# Designing a minibinder against a YbgC/FadM thioesterase

The target was a YbgC/FadM family acyl-CoA thioesterase from Gammaproteobacteria.

Target sequence: MTEHHAEVVLTVSFHDCDPMGVVWHGNYFRFFEVAREALLRSINYSYGEMAASGYVWPVVDTRVKYRQPLRCEETIRVSARITEYENRLRIDYEVRNAAGQIATKAHTLQVAVEQESQALCFVSPDILLERLGVKGC

Starting binder: DNYYIEKMRERFAEFQYAAENGDVEEAKRIFSDFIFFYSDVNQIYDDEFSSGRLDFEEYDEEIDEMSEISDEFFRAAMKFFKKAKKR

This is the structural model for those sequences.
């Protein structure tokens, strides 16, 4: 099974919202980070394991499309799915509101950098492919 | 125009020049510098947007343009480095 996605359920807090009870657009990045971490844990390649493998994976591009607002105390579902991995790590996100509608779509791009040399990897390290189960099948 | 966008376009032009001259090591260095620069710019925009100092429309327009430049640059770099590796 090579399906590479995760979903987290979050409750929007008062601290995420403006005075009108709507989530500040900037607070969506925290939602994406939670989903991304869950996804990486599911393939046993979380940030600690990335560092242990000798790589860091800076986020080098973030794009968000806001469709509908999210409200305070709303239960939301945030999904993350790996859609590119060979030369960069692309993760696509969807945020579903309490009604089950897609309120937000986003993606992030990460690239591998060797910790010791600080060299950019133009081909993703084999360890990523191994953890995704796409190498050696 | 936007200072960050101007710098991103400048780096891409410098990469293209190095690539056209076959200077693989210089092209790698320019692309790496671009990636780290753009990562920093993304963080700046996230901070400015989260703080309310940058409104949604301005954020959306500028991020969209920067993402397009980055995608074009990334594709060009991968094509060049793939070709150089075959040698």
């Amino acid at each position: 099974m090579t399906e590479h996605h995760a979903e987290v359920v979050l409750t929007v807090s008062f601290h995420d919202c403006d005075p009108m009870g709507v989530v500040w657009h900037g607070n969506y990045f925290r939602f994406f980070e939670v989903a991304r971490e869950a996804l990486l844990r599911s393939i046993n390649y979380s940030y600690g394991e990335m560092a242990a493998s000798g790589y860091v994976w800076p986020v080098v591009d973030t794009r968000v499309k806001y469709r509908q607002p999210l409200r305070c105390e709303e239960t939301i579902r945030v999904s993350a799915r790996i859609t590119e991995y060979e030369n960069r790590l692309r993760i696509d996100y969807e945020v579903r509101n309490a009604a089950g509608q897609i309120a937000t779509k986003a993606h992030t791009l990460q690239v591998a950098v060797e910790q010791e040399s600080q060299a950019l990897c133009f081909v993703s390290p084999d360890i990523l492919l191994e953890r995704l189960g796409v190498k050696g099948c | 125009d936007n200072y960050y966008i101007e710098k991103m376009r400048e780096r891409f032009a410098e990469f293209q020049y190095a690539a056209e001259n076959g200077d693989v090591e210089e092209a790698k260095r320019i692309f790496s510098d671009f990636i780290f620069f753009y990562s920093d710019v993304n963080q700046i925009y996230d901070d400015e947007f989260s703080s309310g100092r940058l409104d949604f429309e301005e954020y959306d327009e500028e991020i969209d343009e920067m993402s397009e430049i980055s995608d074009e640059f990334f594709r060009a770099a991968m094509k060049f480095f793939k070709k150089a590796k075959k040698r």

All structures and outcomes here were predicted computationally, and none was checked by experiment.

## Binder helices 2 and 3

The first variant combined K28P, F49L and F81T and left predicted affinity about unchanged. On helix 2, P28 kept the contact with target F122, while L49 gave up the phenylalanine's packing against target H25, G26 and Y66. On helix 3, T81 exchanged contact with target F122 for a hydrogen bond to N87. The binder also shifted on the target, possibly offsetting the losses. The starting design remained the parent sequence.

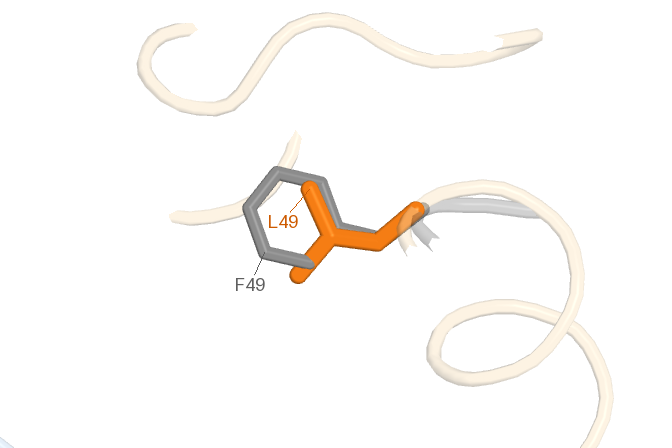
F49L, with the old binder laid onto the new pose, the old side chain gray and the new orange; target residues, blue in close-ups, are too distant to appear. These views use one predicted model apiece and draw its polar contacts as dashes; some don't hold up in repeat predictions, and the text doesn't count them.

With Y59A, D64I and F81L, the binder underperformed in silico and could not be placed reliably. D64 had formed a salt bridge with target R63, which isoleucine cannot supply. F81 had rested against target F122, and Y59 had grazed target F29 and V64, so any of the three replacements could have contributed.

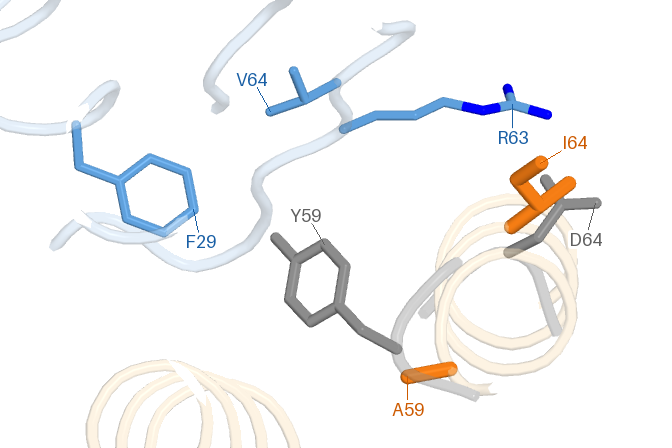
D64I and Y59A with target F29, R63 and V64.

S32G with S67K produced a large predicted loss and an uncertain binding position. S32 had only brushed target L120, whereas S67 had hydrogen-bonded to target D61. Lysine may have been too long despite its complementary charge, or glycine may have destabilized helix 2.

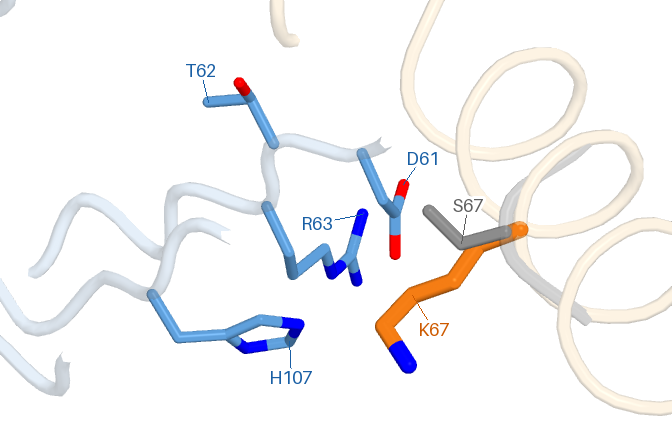
S67K with target D61, T62, R63 and H107.

F74L alone made a much poorer predicted binder, with no dependable placement. The phenylalanine on helix 3 had lain against target N87, R88 and V111. Leucine is also hydrophobic, which suggested that the ring's size or flat face mattered.

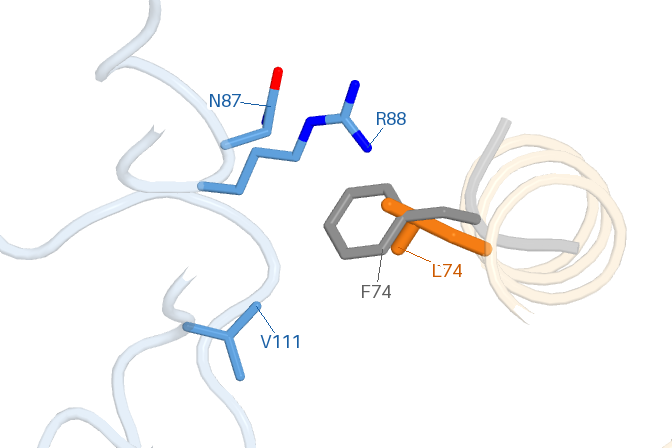
F74L with target N87, R88 and V111.

After F49N, predicted affinity decreased and the binding mode became uncertain. A small polar amide replaced the ring that had met target H25, G26 and Y66. Since leucine had been tolerated in the first variant, hydrophobic character or helix stability may have mattered more than those particular contacts.

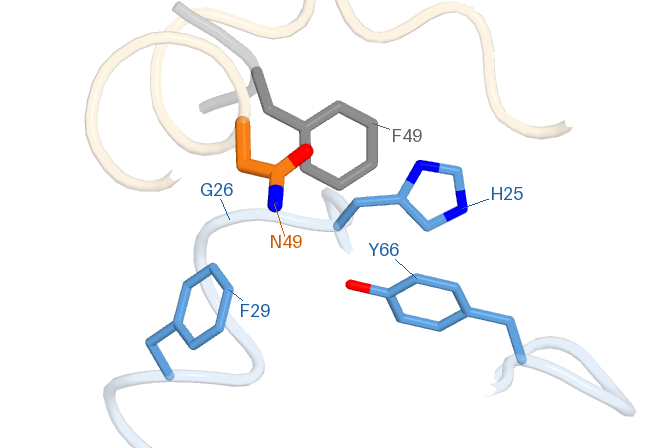
F49N with target H25, G26, F29 and Y66.

The F31M variant underperformed in silico and gave no trustworthy complex. On helix 2, F31 had sat against target L120 and F122, a hydrophobic patch that flexible methionine perhaps covered less well than a rigid ring.

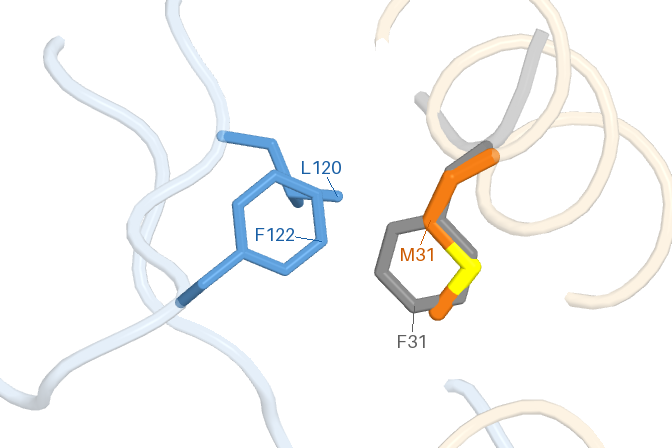
F31M with target L120 and F122.

S67V sharply decreased predicted affinity and left the binder's position unresolved. Valine could not reproduce the serine's hydrogen bond to target D61. As with lysine earlier, extra bulk beside this target strand may also have been hard to accommodate.

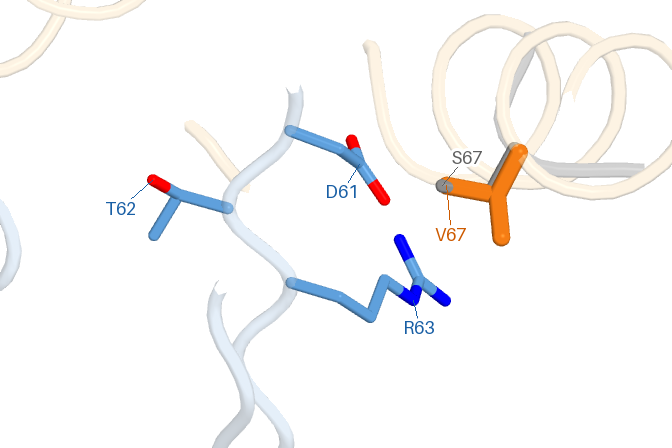
S67V with target D61, T62 and R63.

Together, F56Y and Y59F performed about like the parent sequence in silico and were not kept. Y56 left target H25, retained Y66, reached F29 and V64, and hydrogen-bonded to R63 and the V64 backbone. However, binder F59 made no stable contact and binder F49 lost its packing, so the changes may have cancelled out.

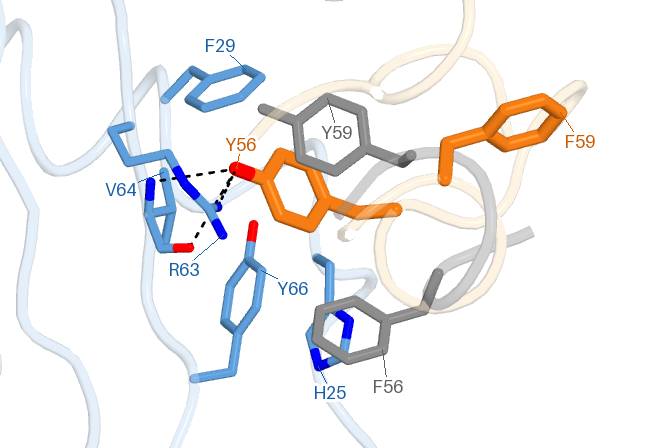
F56Y and Y59F with target H25, F29, R63, V64 and Y66.

## The target's F122 patch and the binder's periphery

F31Y increased predicted affinity and entered the parent sequence. Tyrosine covered target L120 and F122 as phenylalanine had, while binder F74 lost touch with target V111. Alongside the methionine result, this suggested a preference for an aromatic ring, although the contacts did not explain the hydroxyl's benefit.

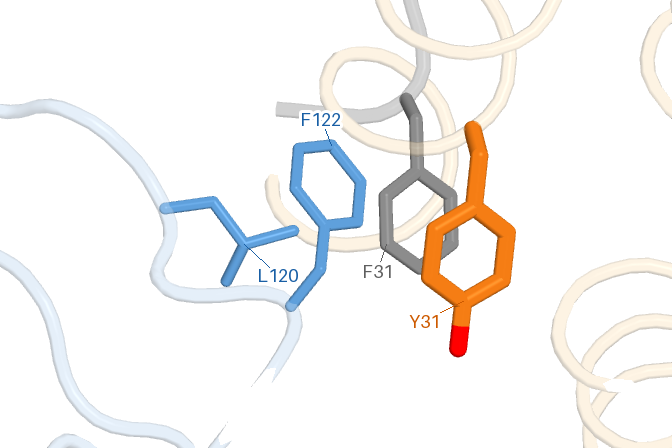
F31Y with target L120 and F122.

N21Q in helix 1 and D55T in a loop made no clear difference to predicted affinity. Neither position contacted the target consistently before or after, although binder S67 gained contact with target R63. Neither replacement was retained.

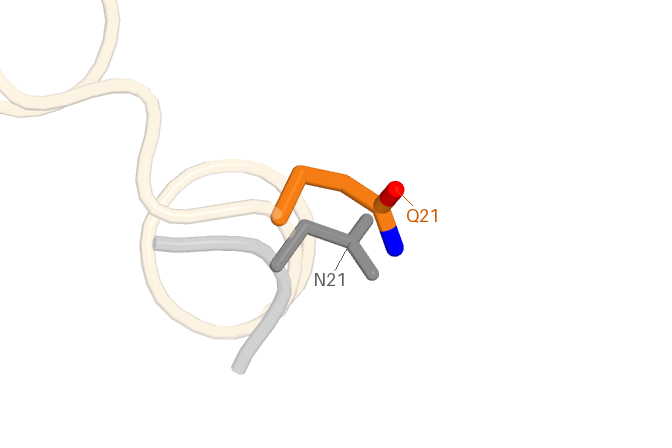
N21Q, with no target residue near enough to draw.

The A77K variant outperformed the parent sequence in silico and took its place. Alanine on helix 3 had made no lasting contact, whereas lysine reached target F122. Its long hydrocarbon stem probably supplied extra packing against that ring.

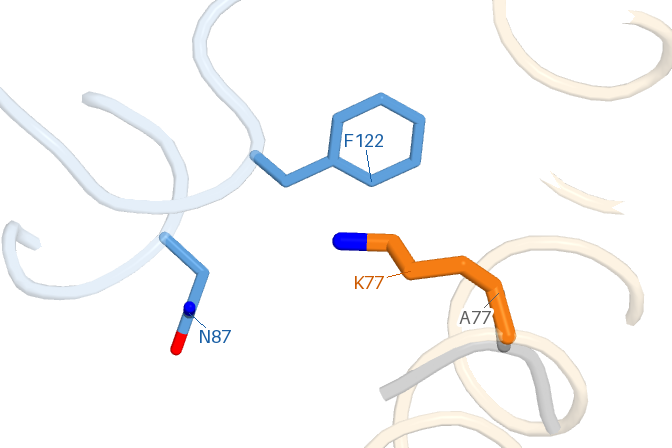
A77K with target N87 and F122.

## The target's V60–Y66 strand and W24–F29 patch

S39K with S50F gave a predicted gain, and both were carried forward. K39 surrendered the serine's hydrogen bond to the target V59 backbone and lay along P58 and V60. F50 covered target W24, G26 and F29, where serine had only skimmed the surface. Added packing plausibly helped, but neither replacement was tested alone. Binder S67 also lost its hydrogen bond to target D61, so that bond appeared dispensable here.

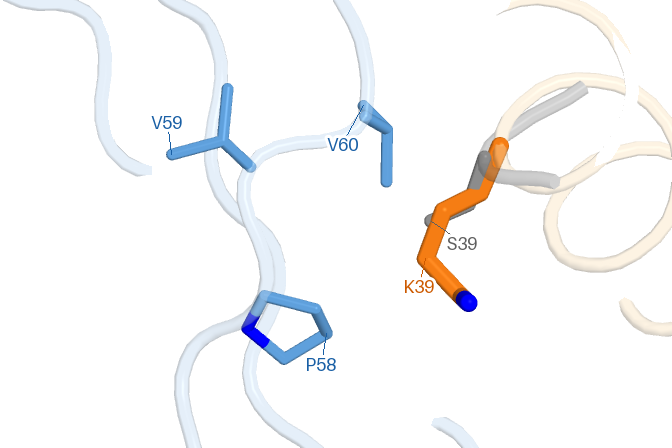
S39K with target P58, V59 and V60.

Combining K28A, D46Y and Y59F yielded a better predicted binder, which became the parent sequence. D46 had scarcely reached target F29, whereas Y46 fitted against F29, T62 and V64 and hydrogen-bonded to the backbone of the latter two. A28 still met target F122, and F59 only grazed target R63. Tyrosine's ring and hydroxyl seemed well suited to a hydrophobic patch beside exposed strand backbone, though its contribution was not isolated.

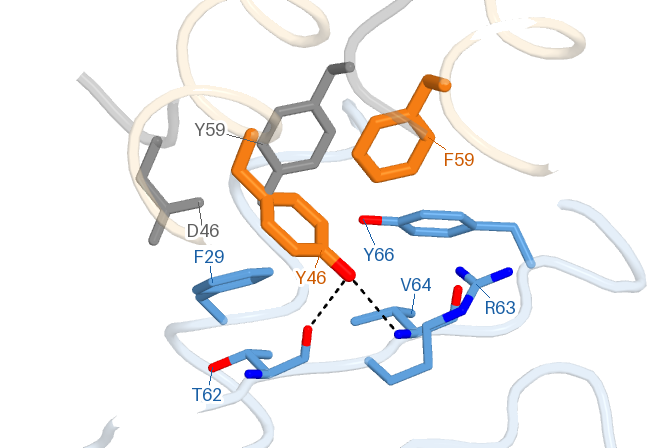
D46Y and Y59F with target F29, T62, R63, V64 and Y66.

F50T brought a predicted loss. The phenylalanine on helix 2 had spanned target W24, H25, G26 and F29, and threonine retained only F29. This single replacement supported the value of a broad aromatic side chain on that patch.

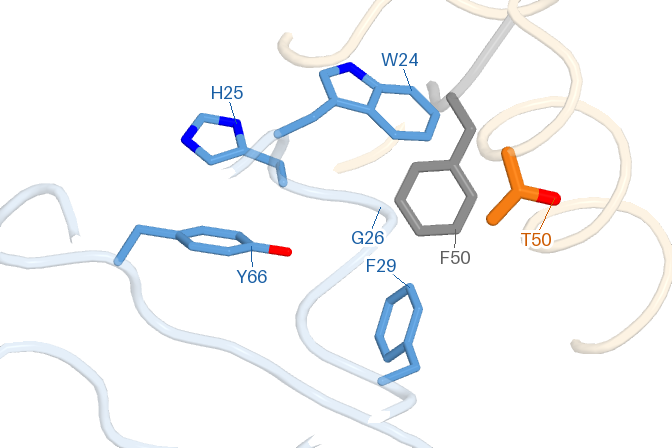
F50T with target W24, H25, G26, F29 and Y66.

A variant carrying A28S, I63Y and S67G underperformed markedly in silico. S28 still touched target F122, and Y63 kept the contact with target R63 while adding hydrogen bonds to D61 and the T62 backbone. However, binder D60 lost its salt bridge to target R63, and binder N42 switched its backbone partner from target T62 to V60. The bulky tyrosine may have disturbed the fit, or glycine may have loosened helix 3.

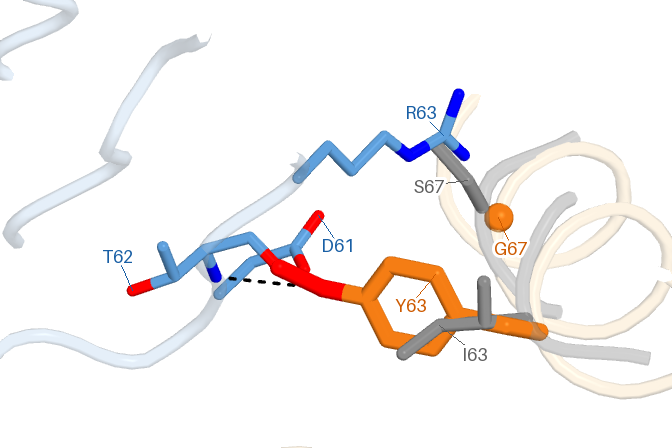
I63Y and S67G with target D61, T62 and R63.

With N42D, predicted affinity decreased steeply. Aspartate preserved the asparagine's contact with target D61 and its hydrogen bond to the T62 backbone, but brought two negative charges together. Repulsion from D61 was the likely cause, and binder Y46 also lost its hydrogen bond to the target V64 backbone.

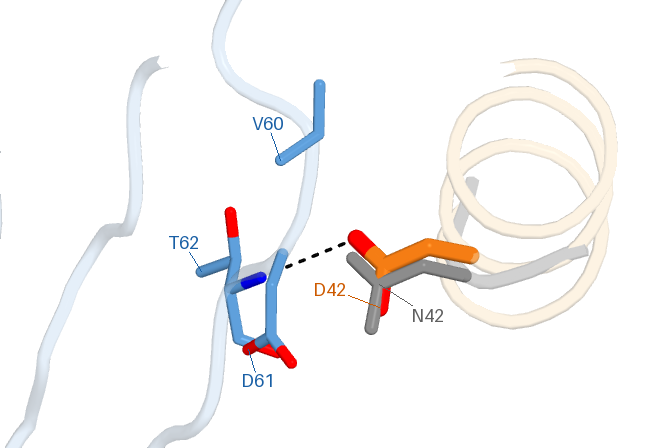
N42D with target V60, D61 and T62.

Pairing F50N with F74E led to a large predicted loss. N50 traded broad aromatic packing for a hydrogen bond to the target G26 backbone. E74 stayed against target R88 but lost N87, and formed no salt bridge despite its charge. Both changes echoed the earlier single replacements that removed these rings, though their shares could not be separated.

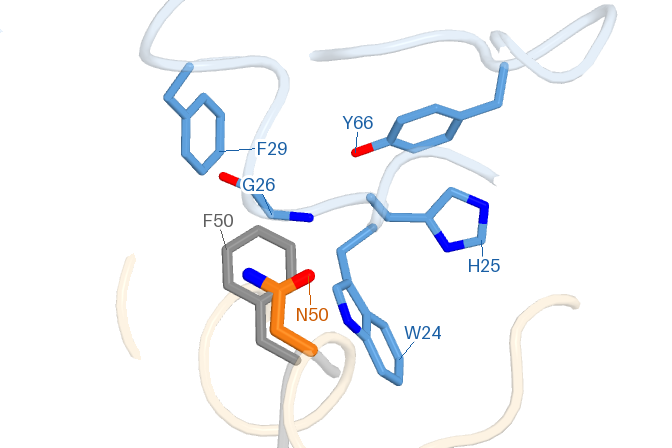
F50N with target W24, H25, G26, F29 and Y66.

A28S, F49E and F59M together made a poorer predicted binder. S28 stayed on target F122, E49 kept contact with target H25 and added a hydrogen bond to it, and M59 lost a marginal contact with target R63. These contacts did not readily explain the loss, but it was consistent with a hydrophobic preference at position 49.

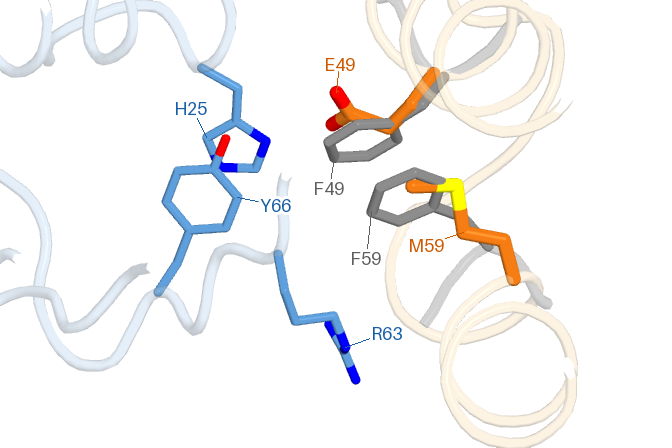
F49E and F59M with target H25, R63 and Y66.

## The whole interface

The best design carried K28A, F31Y, S39K, D46Y, S50F, Y59F and A77K. It far outperformed the starting binder in silico, with a confidently modelled interface.

Final binder: DNYYIEKMRERFAEFQYAAENGDVEEAARIYSDFIFFYKDVNQIYYDEFFSGRLDFEEFDEEIDEMSEISDEFFRAKMKFFKKAKKR

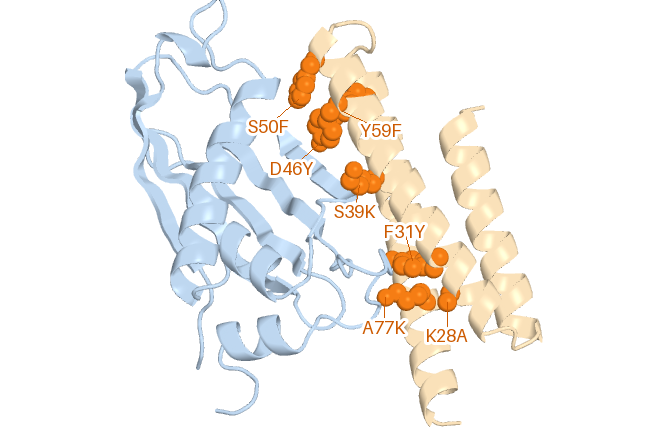
The final complex, with the target pale blue, the binder pale orange and side chains that differ from the start as orange spheres.

The predictions favored aromatic binder residues at separate target patches: Y31 on L120 and F122, F50 across W24, H25, G26 and F29, and F74 against N87 and R88. They also favored a long side chain at binder position 77 to reach target F122. Binder Y46, joining hydrophobic packing to backbone hydrogen bonds, and K39, lying along target P58 and V60, were supported only in combination with other replacements.

Along the target strand, the favored arrangement placed neutral, polar binder N42 beside target D61 and kept a small serine at binder position 67. Acidic binder residues complemented nearby target charges: D60 paired with R63, D64 with R63 and K65, and D71 with R88.

The predictions argued against a negative charge at binder position 42, nonaromatic residues at 31, 50 or 74, polar residues at 49, and larger side chains at 67. Extra hydrogen bonds did not by themselves ensure a predicted gain.